# Nanobody designs against a DUF2007 domain-containing protein

The target was a DUF2007 domain-containing protein from Alcaligenaceae, possibly a single domain of it. Its site was a largely helical surface with a hydrophobic center and charged edges. All structures and binding outcomes were inferred computationally, and none was measured.

Target sequence: MVPVYTPKSEPETAVIVALMEAYGIAYFMQGGAFGTMYPGPVSNSLNARTLMVEDDQAELARELLRPFL

Starting nanobody: QVQLVESGGGLVQPGGSLRLSCAASGFTDSNIVLGWFRQDPGKEREFVAALIWELGIPAYADSVKGRFTISRDNAKNTLYLQMNNPKPEDTAVYYCARYNSDGDDDDDDENFYWGQGTQVTVSS

This is the structural model for those sequences.
Amino acid sequence: MVPVYTPKSEPETAVIVALMEAYGIAYFMQGGAFGTMYPGPVSNSLNARTLMVEDDQAELARELLRPFL
Amino acid sequence: QVQLVESGGGLVQPGGSLRLSCAASGFTDSNIVLGWFRQDPGKEREFVAALIWELGIPAYADSVKGRFTISRDNAKNTLYLQMNNPKPEDTAVYYCARYNSDGDDDDDDENFYWGQGTQVTVSS
């Protein structure tokens, strides 16, 4: 699994996830464990959710995500 | 100036059909994403469907797959949502939205421009 994009909002995330599913891309959101809370100070950038995709699908995923980059 | 104007909402019976329209204007580029979201009172907006405009590539929420179809008319700059076989659970205010890719991380410019919404009510 490789990182390809970190969405900036929940509506953006919903669209991107739907695009991944539409094209059968294996994915998960890393760092999104804190829908409720996160440890440590708010300056920690690990609160962002990063779209992780299967290695051999990363090129296709980035092509689909071009309007977002 | 980007403007999004929804229309076509109203009352529909379960199993019927309804088509929503979003007249979109003020686009300055061709690499855009448009879509539909919906919201019940007191809840957060829910994704329904989106279209990568230039490519015509659609994506749908699982709850509407096979029943709703998103489409466009380039000549009219209009986005559509065809709602087939609607259910009472589809009752909501439906919003047209346009993705804005020039957001600034530091100030969090709104990544979406939202229309005013159109009410869809599904009753038996």

Residues are numbered sequentially along each chain, not by an antibody scheme. Each design was compared with the parent sequence, the best obtained up to that point. Mutated residues always belong to the binder, and their contact partners to the target.

## Design 1

Asn31→Arg (CDR1), Ala50→His (CDR2) and Asn111→Ile (CDR3) replaced residues resting on target Pro67, Val15 and Lys8, respectively. In prediction, the mutant looked like a large step backward. It could not be placed reliably on the target. Histidine may have crowded Val15, although the three mutations were not separated.

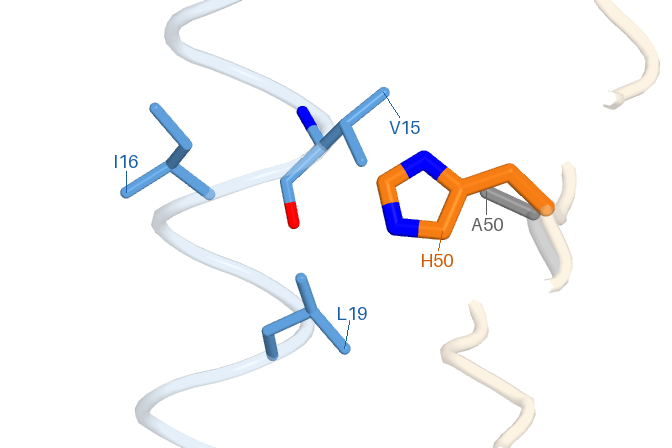
Ala50→His overlaid on the parent pose near target Val15, Ile16 and Leu19, with the old side chain gray, the new one orange and target residues blue. Only one of the repeated predictions is pictured each time, with dashes for its possible hydrogen bonds; the text goes by what most predictions agree on, which may be fewer bonds.

## Design 2

Tyr99→Asn and Glu110→Arg were made in CDR3. Tyr99 had hydrogen-bonded to target Glu12 and packed against it and Phe68; Glu110 had no stable partner. Once these were introduced, the nanobody became a tighter predicted binder and the new parent sequence. Asn99 kept the Phe68 contact and hydrogen-bonded to the Pro67 backbone, while Arg110 remained unengaged. The short amide may have suited that backbone, though the charge reversal could also have contributed.

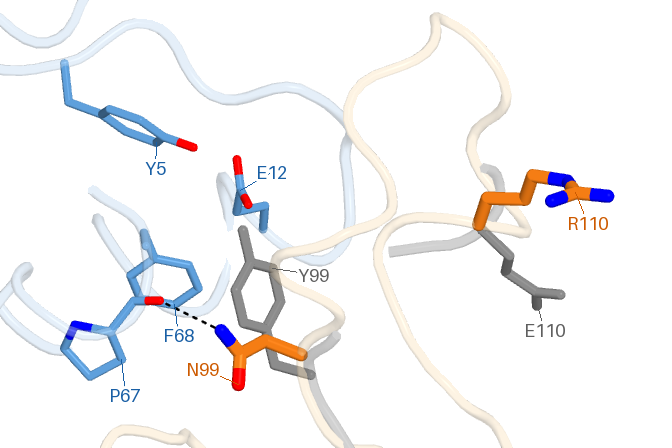
Tyr99→Asn and Glu110→Arg with target Glu12, Pro67 and Phe68.

## Design 3

Asn31→Val, Val33→Tyr and Asp104→Glu were combined. Asn31 had grazed target Arg66 and Pro67, Val33 had packed against Pro67 and Phe68, and Asp104 had no lasting contact. The combination was predicted to be unfavorable. Tyr33 lay against Val15 and Phe68, while Val31 and Glu104 were unengaged. Binder Ile32 gained contact with Pro67, but the Asn99 hydrogen bond and packing on target Leu19 and Leu64 were lost, suggesting that the larger ring shifted the binder.

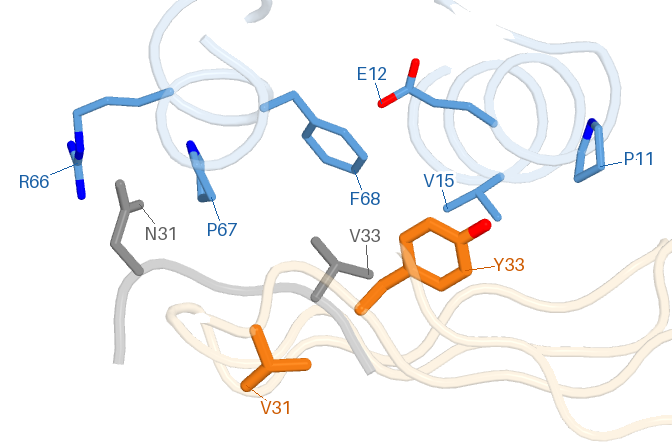
Val33→Tyr and Asn31→Val with target Val15, Arg66, Pro67 and Phe68.

## Design 4

Asn99→His, Gly103→Asp and Arg110→Glu altered CDR3. Asn99 had engaged target Pro67 and Phe68, Gly103 had brushed Lys8, and Arg110 had no partner. The computed effect on binding was essentially null, and the parent was retained. His99 exchanged the Pro67 hydrogen bond for one to Glu12, Asp103 still only brushed Lys8, and Glu110 contacted Ser9 and Pro11, its backbone hydrogen-bonding to Ser9. Gains and losses may have balanced.

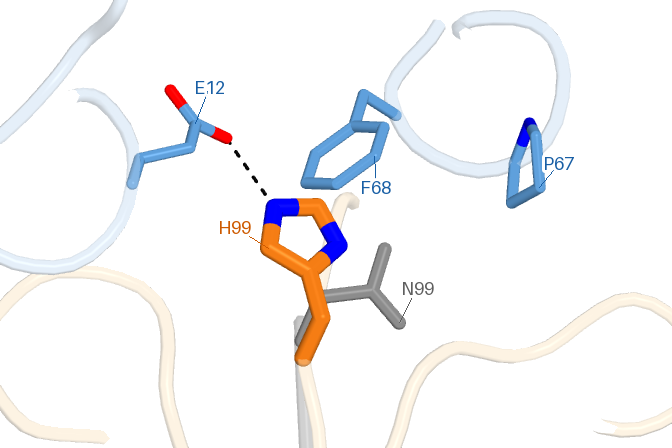
Asn99→His with target Glu12, Pro67 and Phe68.

## Design 5

Leu55→Val (CDR2) and Ser101→Asn (CDR3) replaced residues without persistent target contacts. Following these mutations, the target was expected to be bound about as well as by the parent, which was kept. Val55 remained unengaged and Asn101 only skimmed Pro67, so the interface had changed little.

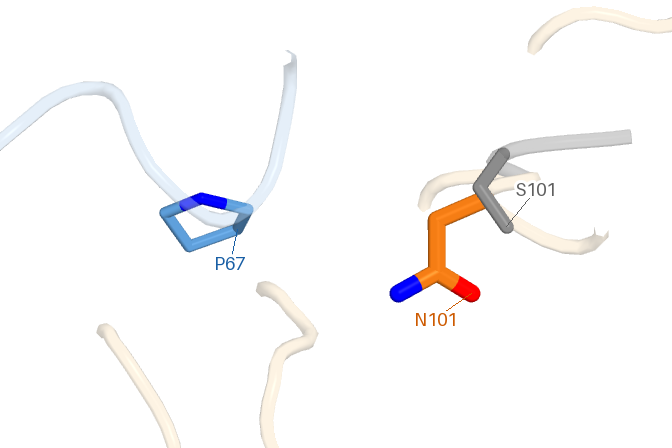
Ser101→Asn with target Pro67.

## Design 6

Pro58→Ala, Asn99→His and Gly103→Tyr were combined. Pro58 and Gly103 had lightly touched target Ala22 and Lys8, respectively, and Asn99 had engaged Pro67 and Phe68. Predicted affinity stayed about where it was, and the parent stood. Ala58 and Tyr103 remained marginal, and binder Asn111 lost its Lys8 contact. His99 again bonded to Glu12 and packed on Phe68, apparently a comparable alternative to asparagine.

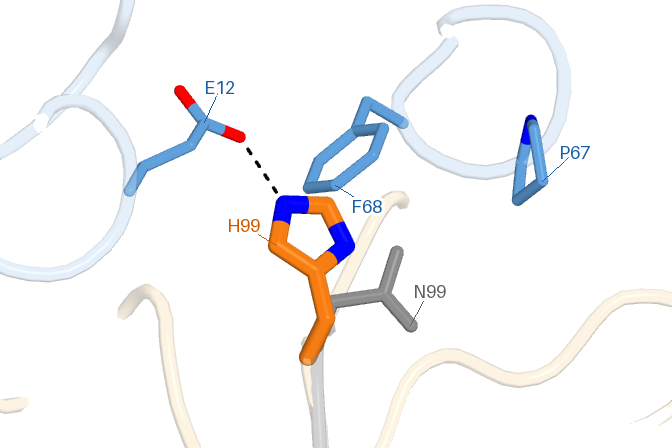
Asn99→His beside target Glu12, Pro67 and Phe68.

## Design 7

Ile52→Arg and Ile57→Ala (CDR2) accompanied Ser101→Asn. Ile52 had packed against target Leu19 and Leu64, Ile57 against Tyr23, and Ser101 against nothing consistently. The modelled mutant looked like an improvement and became the parent sequence.

Arg52 formed a salt bridge with Glu63, hydrogen-bonded to the Glu63 and Leu64 backbone, and rested on Pro67. Ala57 retained Tyr23, and Asn101 bonded to the Pro67 backbone. The backbone of binder Pro58 also bonded to Tyr23, and binder Phe112 reached Val15. Arginine's long side chain and multiple hydrogen-bond donors plausibly suited this acidic edge, although its contribution was not isolated.

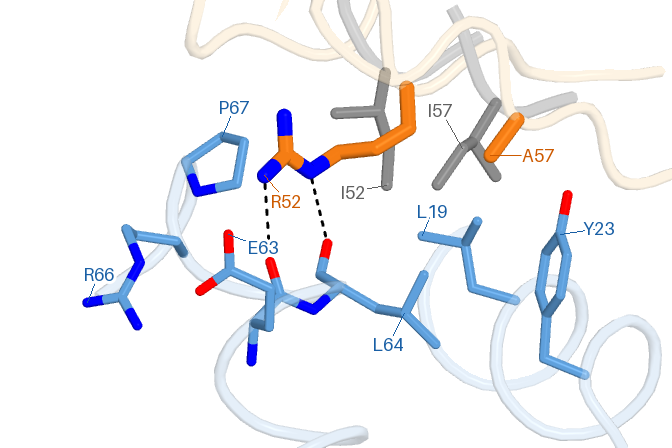
Ile52→Arg and Ile57→Ala with target Leu19, Tyr23, Glu63, Leu64 and Pro67.

## Design 8

Asn31→His, Leu55→Phe and Asp106→Tyr were introduced. Asn31 had packed against target Arg66 and Pro67, Leu55 had grazed Leu64, and Asp106 had no stable partner. The nanobody became a much weaker predicted binder. His31 retained only Arg66, Phe55 grazed Tyr23, and Tyr106 was unengaged. Loss of the Arg52 salt bridge and the Pro58 hydrogen bond suggested that the added bulk disturbed CDR2.

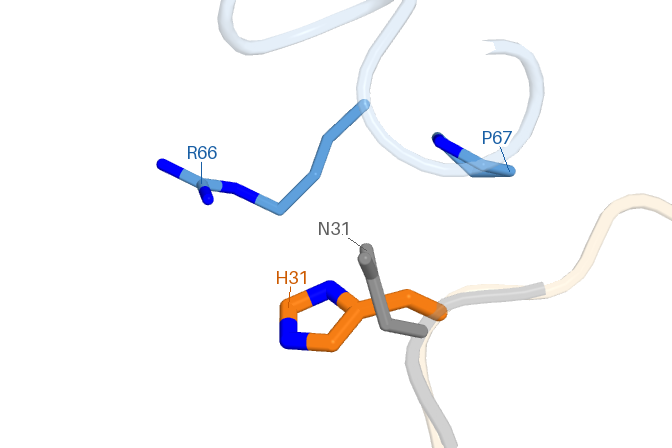
Asn31→His with target Arg66 and Pro67.

## Design 9

Ala59→Tyr, Asp106→Asn and Asn111→Tyr were combined. Ala59 had sat against target Ala18 and Leu19, Asp106 had been unengaged, and Asn111 had packed on Lys8 and hydrogen-bonded to Ser9. The set was computed to be strongly unfavorable. No dependable complex emerged, possibly because tyrosine could not fit where Ala59 met the helix.

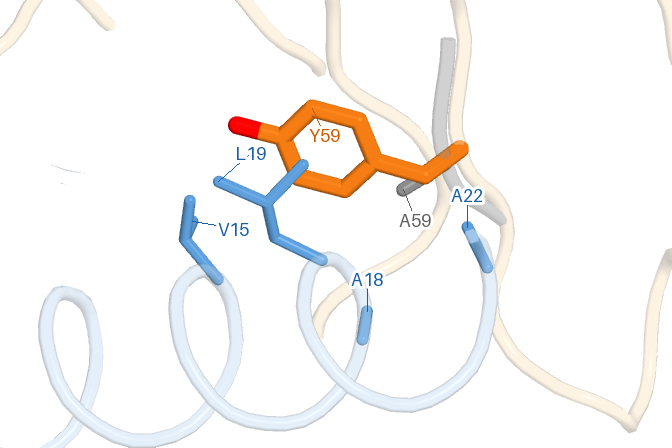
Ala59→Tyr with target Val15, Ala18, Leu19 and Ala22.

## Design 10

Val33→Glu, Asp106→Ser and Asp108→Phe were made together. Val33 had contacted target Pro67 and Phe68, Asp108 had contacted Ser9, and Asp106 had no partner. The predicted effect on binding was highly unfavorable. The binder's position was unresolved; burying a carboxylate at position 33 in a hydrophobic patch was one plausible cause.

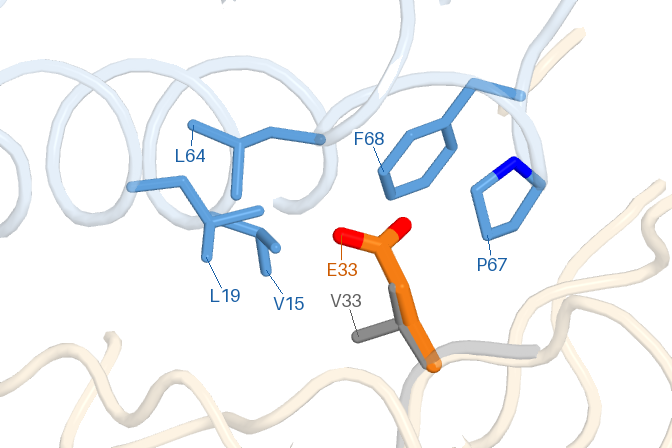
Val33→Glu overlaid on the parent pose near target Leu19, Leu64, Pro67 and Phe68.

## Design 11

Pro58→Phe, Asp105→Tyr and Asp106→Asn were combined. The Pro58 backbone had bonded to target Tyr23, Asp105 had lain against Lys8, and Asp106 had been unengaged. The target was expected to be bound far less well than by the parent. No reliable arrangement was obtained. Bulk at position 58 or reduced negative charge in CDR3 could have been responsible.

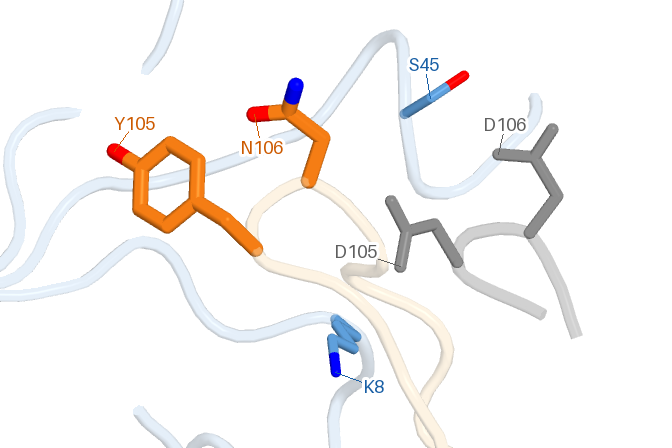
Asp105→Tyr and Asp106→Asn overlaid on the parent pose near target Lys8 and Ser45.

## Design 12

Asn31→Gln, Ile32→Asn and Asn99→Gly all bordered target Pro67. Asn31 had packed on it and Arg66, Ile32 had grazed it, and Asn99 had bonded to its backbone while touching Phe68. Predicted affinity fell sharply. The complex was poorly defined, perhaps because glycine supplied neither the side-chain hydrogen bond nor the packing of Asn99, though the CDR1 mutations may also have mattered.

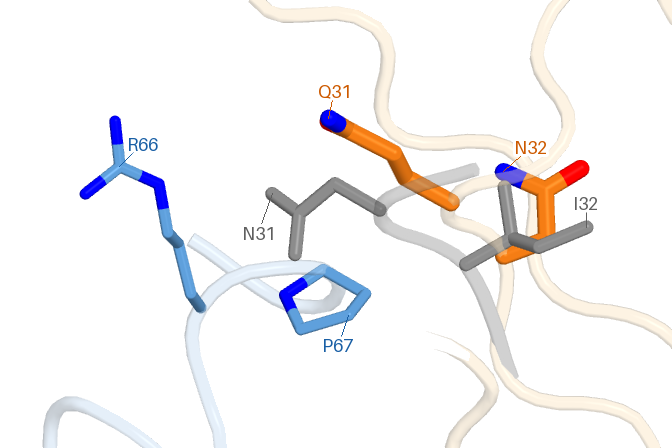
Asn31→Gln and Ile32→Asn with target Arg66 and Pro67.

## Design 13

Asn99→Trp and Asn111→Phe replaced residues that had engaged target Pro67 and Phe68, and Lys8 and Ser9, respectively. In prediction, the mutant looked like a step backward. Trp99 bonded to Glu12 and packed on it, Pro67 and Phe68, while Phe111 lay against Lys8 and Ser9. Hydrogen bonds to Pro67 and Ser9 were given up, and the indole may have been too large.

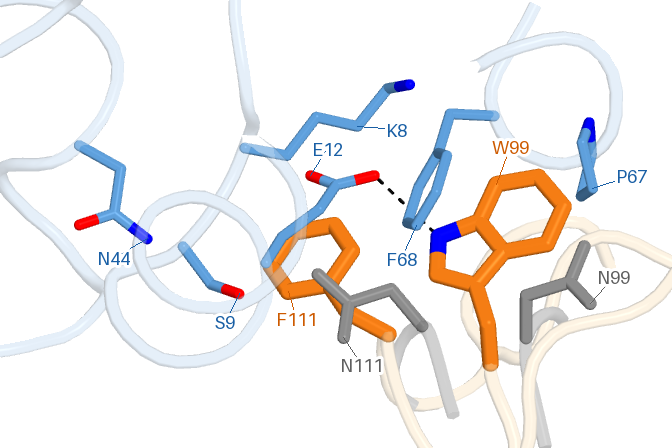
Asn99→Trp and Asn111→Phe with target Lys8, Ser9, Glu12, Pro67 and Phe68.

## Design 14

Ile32→Phe, Asp105→Gly and Asn111→Phe were introduced. Ile32 had grazed target Pro67, Asp105 had contacted Lys8, and Asn111 had engaged Lys8 and Ser9. The nanobody became a tighter predicted binder and the new parent sequence. Phe32 remained peripheral, Gly105 made no stable contact, and Phe111 packed against Lys8 and Ser9. The ring may have suited the aliphatic stem of Lys8, but the contacts did not clearly explain the gain. Because design 13 also carried Phe111, Trp99 was the likelier liability there.

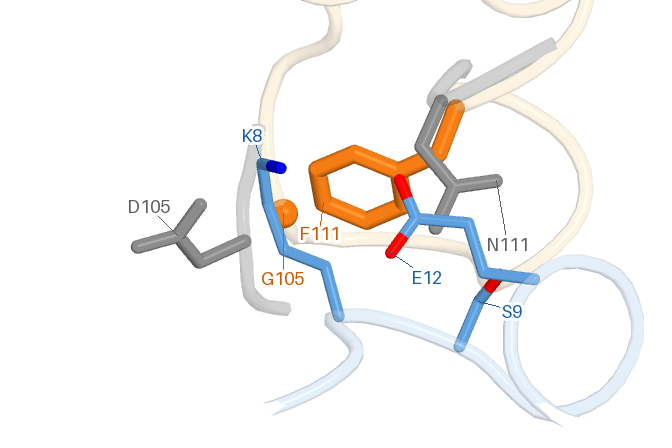
Asn111→Phe and Asp105→Gly with target Lys8, Ser9 and Glu12.

## Design 15

Phe32→Val, Pro58→Trp and Phe111→His were combined. Phe32 had grazed target Pro67, Pro58 had grazed Ala22 and Tyr23, and Phe111 had covered Lys8 and Ser9. The set was predicted to be strongly unfavorable. Val32 stayed marginal, the Trp58 backbone bonded to Tyr23, and His111 retained only Lys8. Binder Ala50 gained contact with Val15, but Arg52 lost its salt bridge and Asp108 left Ser9, suggesting that both edges of the interface had loosened.

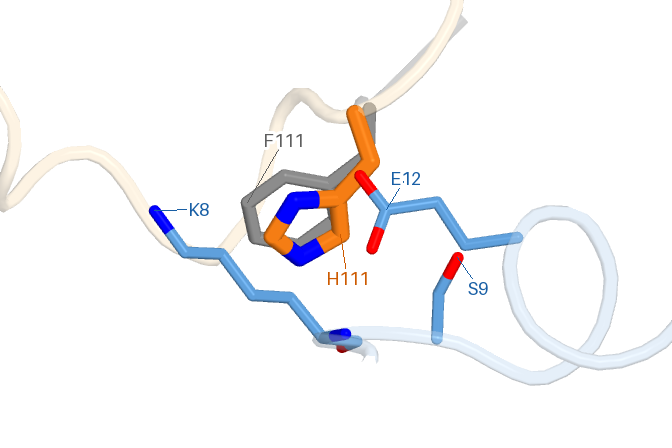
Phe111→His with target Lys8, Ser9 and Glu12.

## Design 16

Phe32→Ile, Arg52→Glu and Asp108→Ser were made together. Phe32 had grazed target Pro67, and Asp108 had rested on Ser9 and Pro11. Arg52, although close to target Arg66, had paired with Glu63, bonded to the neighboring backbone and packed on Pro67. The computed effect on binding was highly unfavorable. No credible complex resulted, probably because glutamate would repel Glu63 and could not donate arginine's hydrogen bonds.

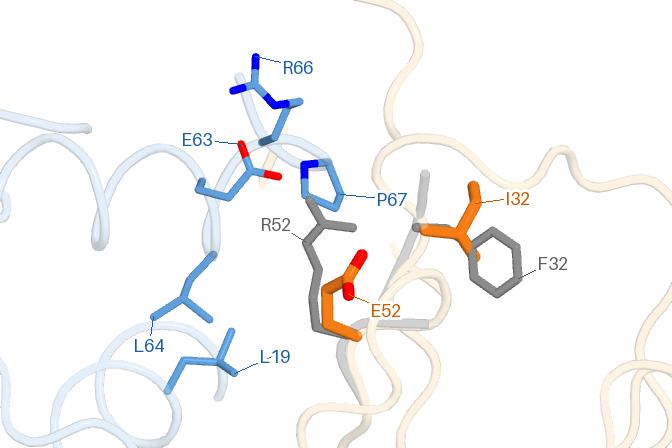
Arg52→Glu and Phe32→Ile overlaid on the parent pose near target Glu63, Leu64, Arg66 and Pro67.

## Resulting design and target preferences

Design 14 was best overall, combining the mutations of designs 2, 7 and 14. Its predicted binding was far better than that of the starting nanobody, with moderate confidence in the interface.

Final sequence: QVQLVESGGGLVQPGGSLRLSCAASGFTDSNFVLGWFRQDPGKEREFVAALRWELGAPAYADSVKGRFTISRDNAKNTLYLQMNNPKPEDTAVYYCARNNNDGDGDDDDRFFYWGQGTQVTVSS

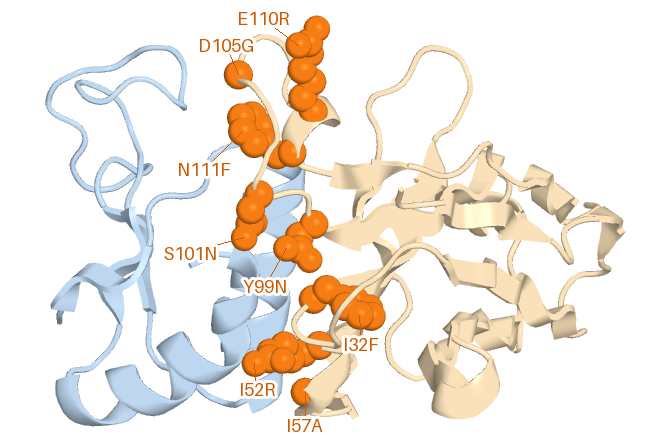
The final complex, with the target pale blue, the binder pale orange and side chains differing from the start shown as orange spheres.

The predictions favored a hydrophobic core bordered by polar anchors. Binder Phe37, Phe47, Phe112 and Trp114, never mutated, covered target Pro11, Ala14, Val15 and Ala18. Compact binder residues fitted around them: Val33 on Pro67 and Phe68, Ala57 on Tyr23, and Ala59 on Ala18 and Leu19. At one edge, the favored design used Arg52 to reach target Glu63, and Asn99 and Asn101 to donate hydrogen bonds to the Pro67 backbone; histidine had appeared comparable at 99. At the other, binder Asp108 and Phe111 lay along target Lys8, Ser9 and Pro11.

With the caveat that mutations were always tested in groups, the predictions disfavored bulky residues at binder positions 33, 50, 58 and 59, acidic residues at 33 or 52, and glycine or tryptophan at 99. Every design replacing binder Asn31 or Asp106 also fared worse, although Asp106 made no stable target contact.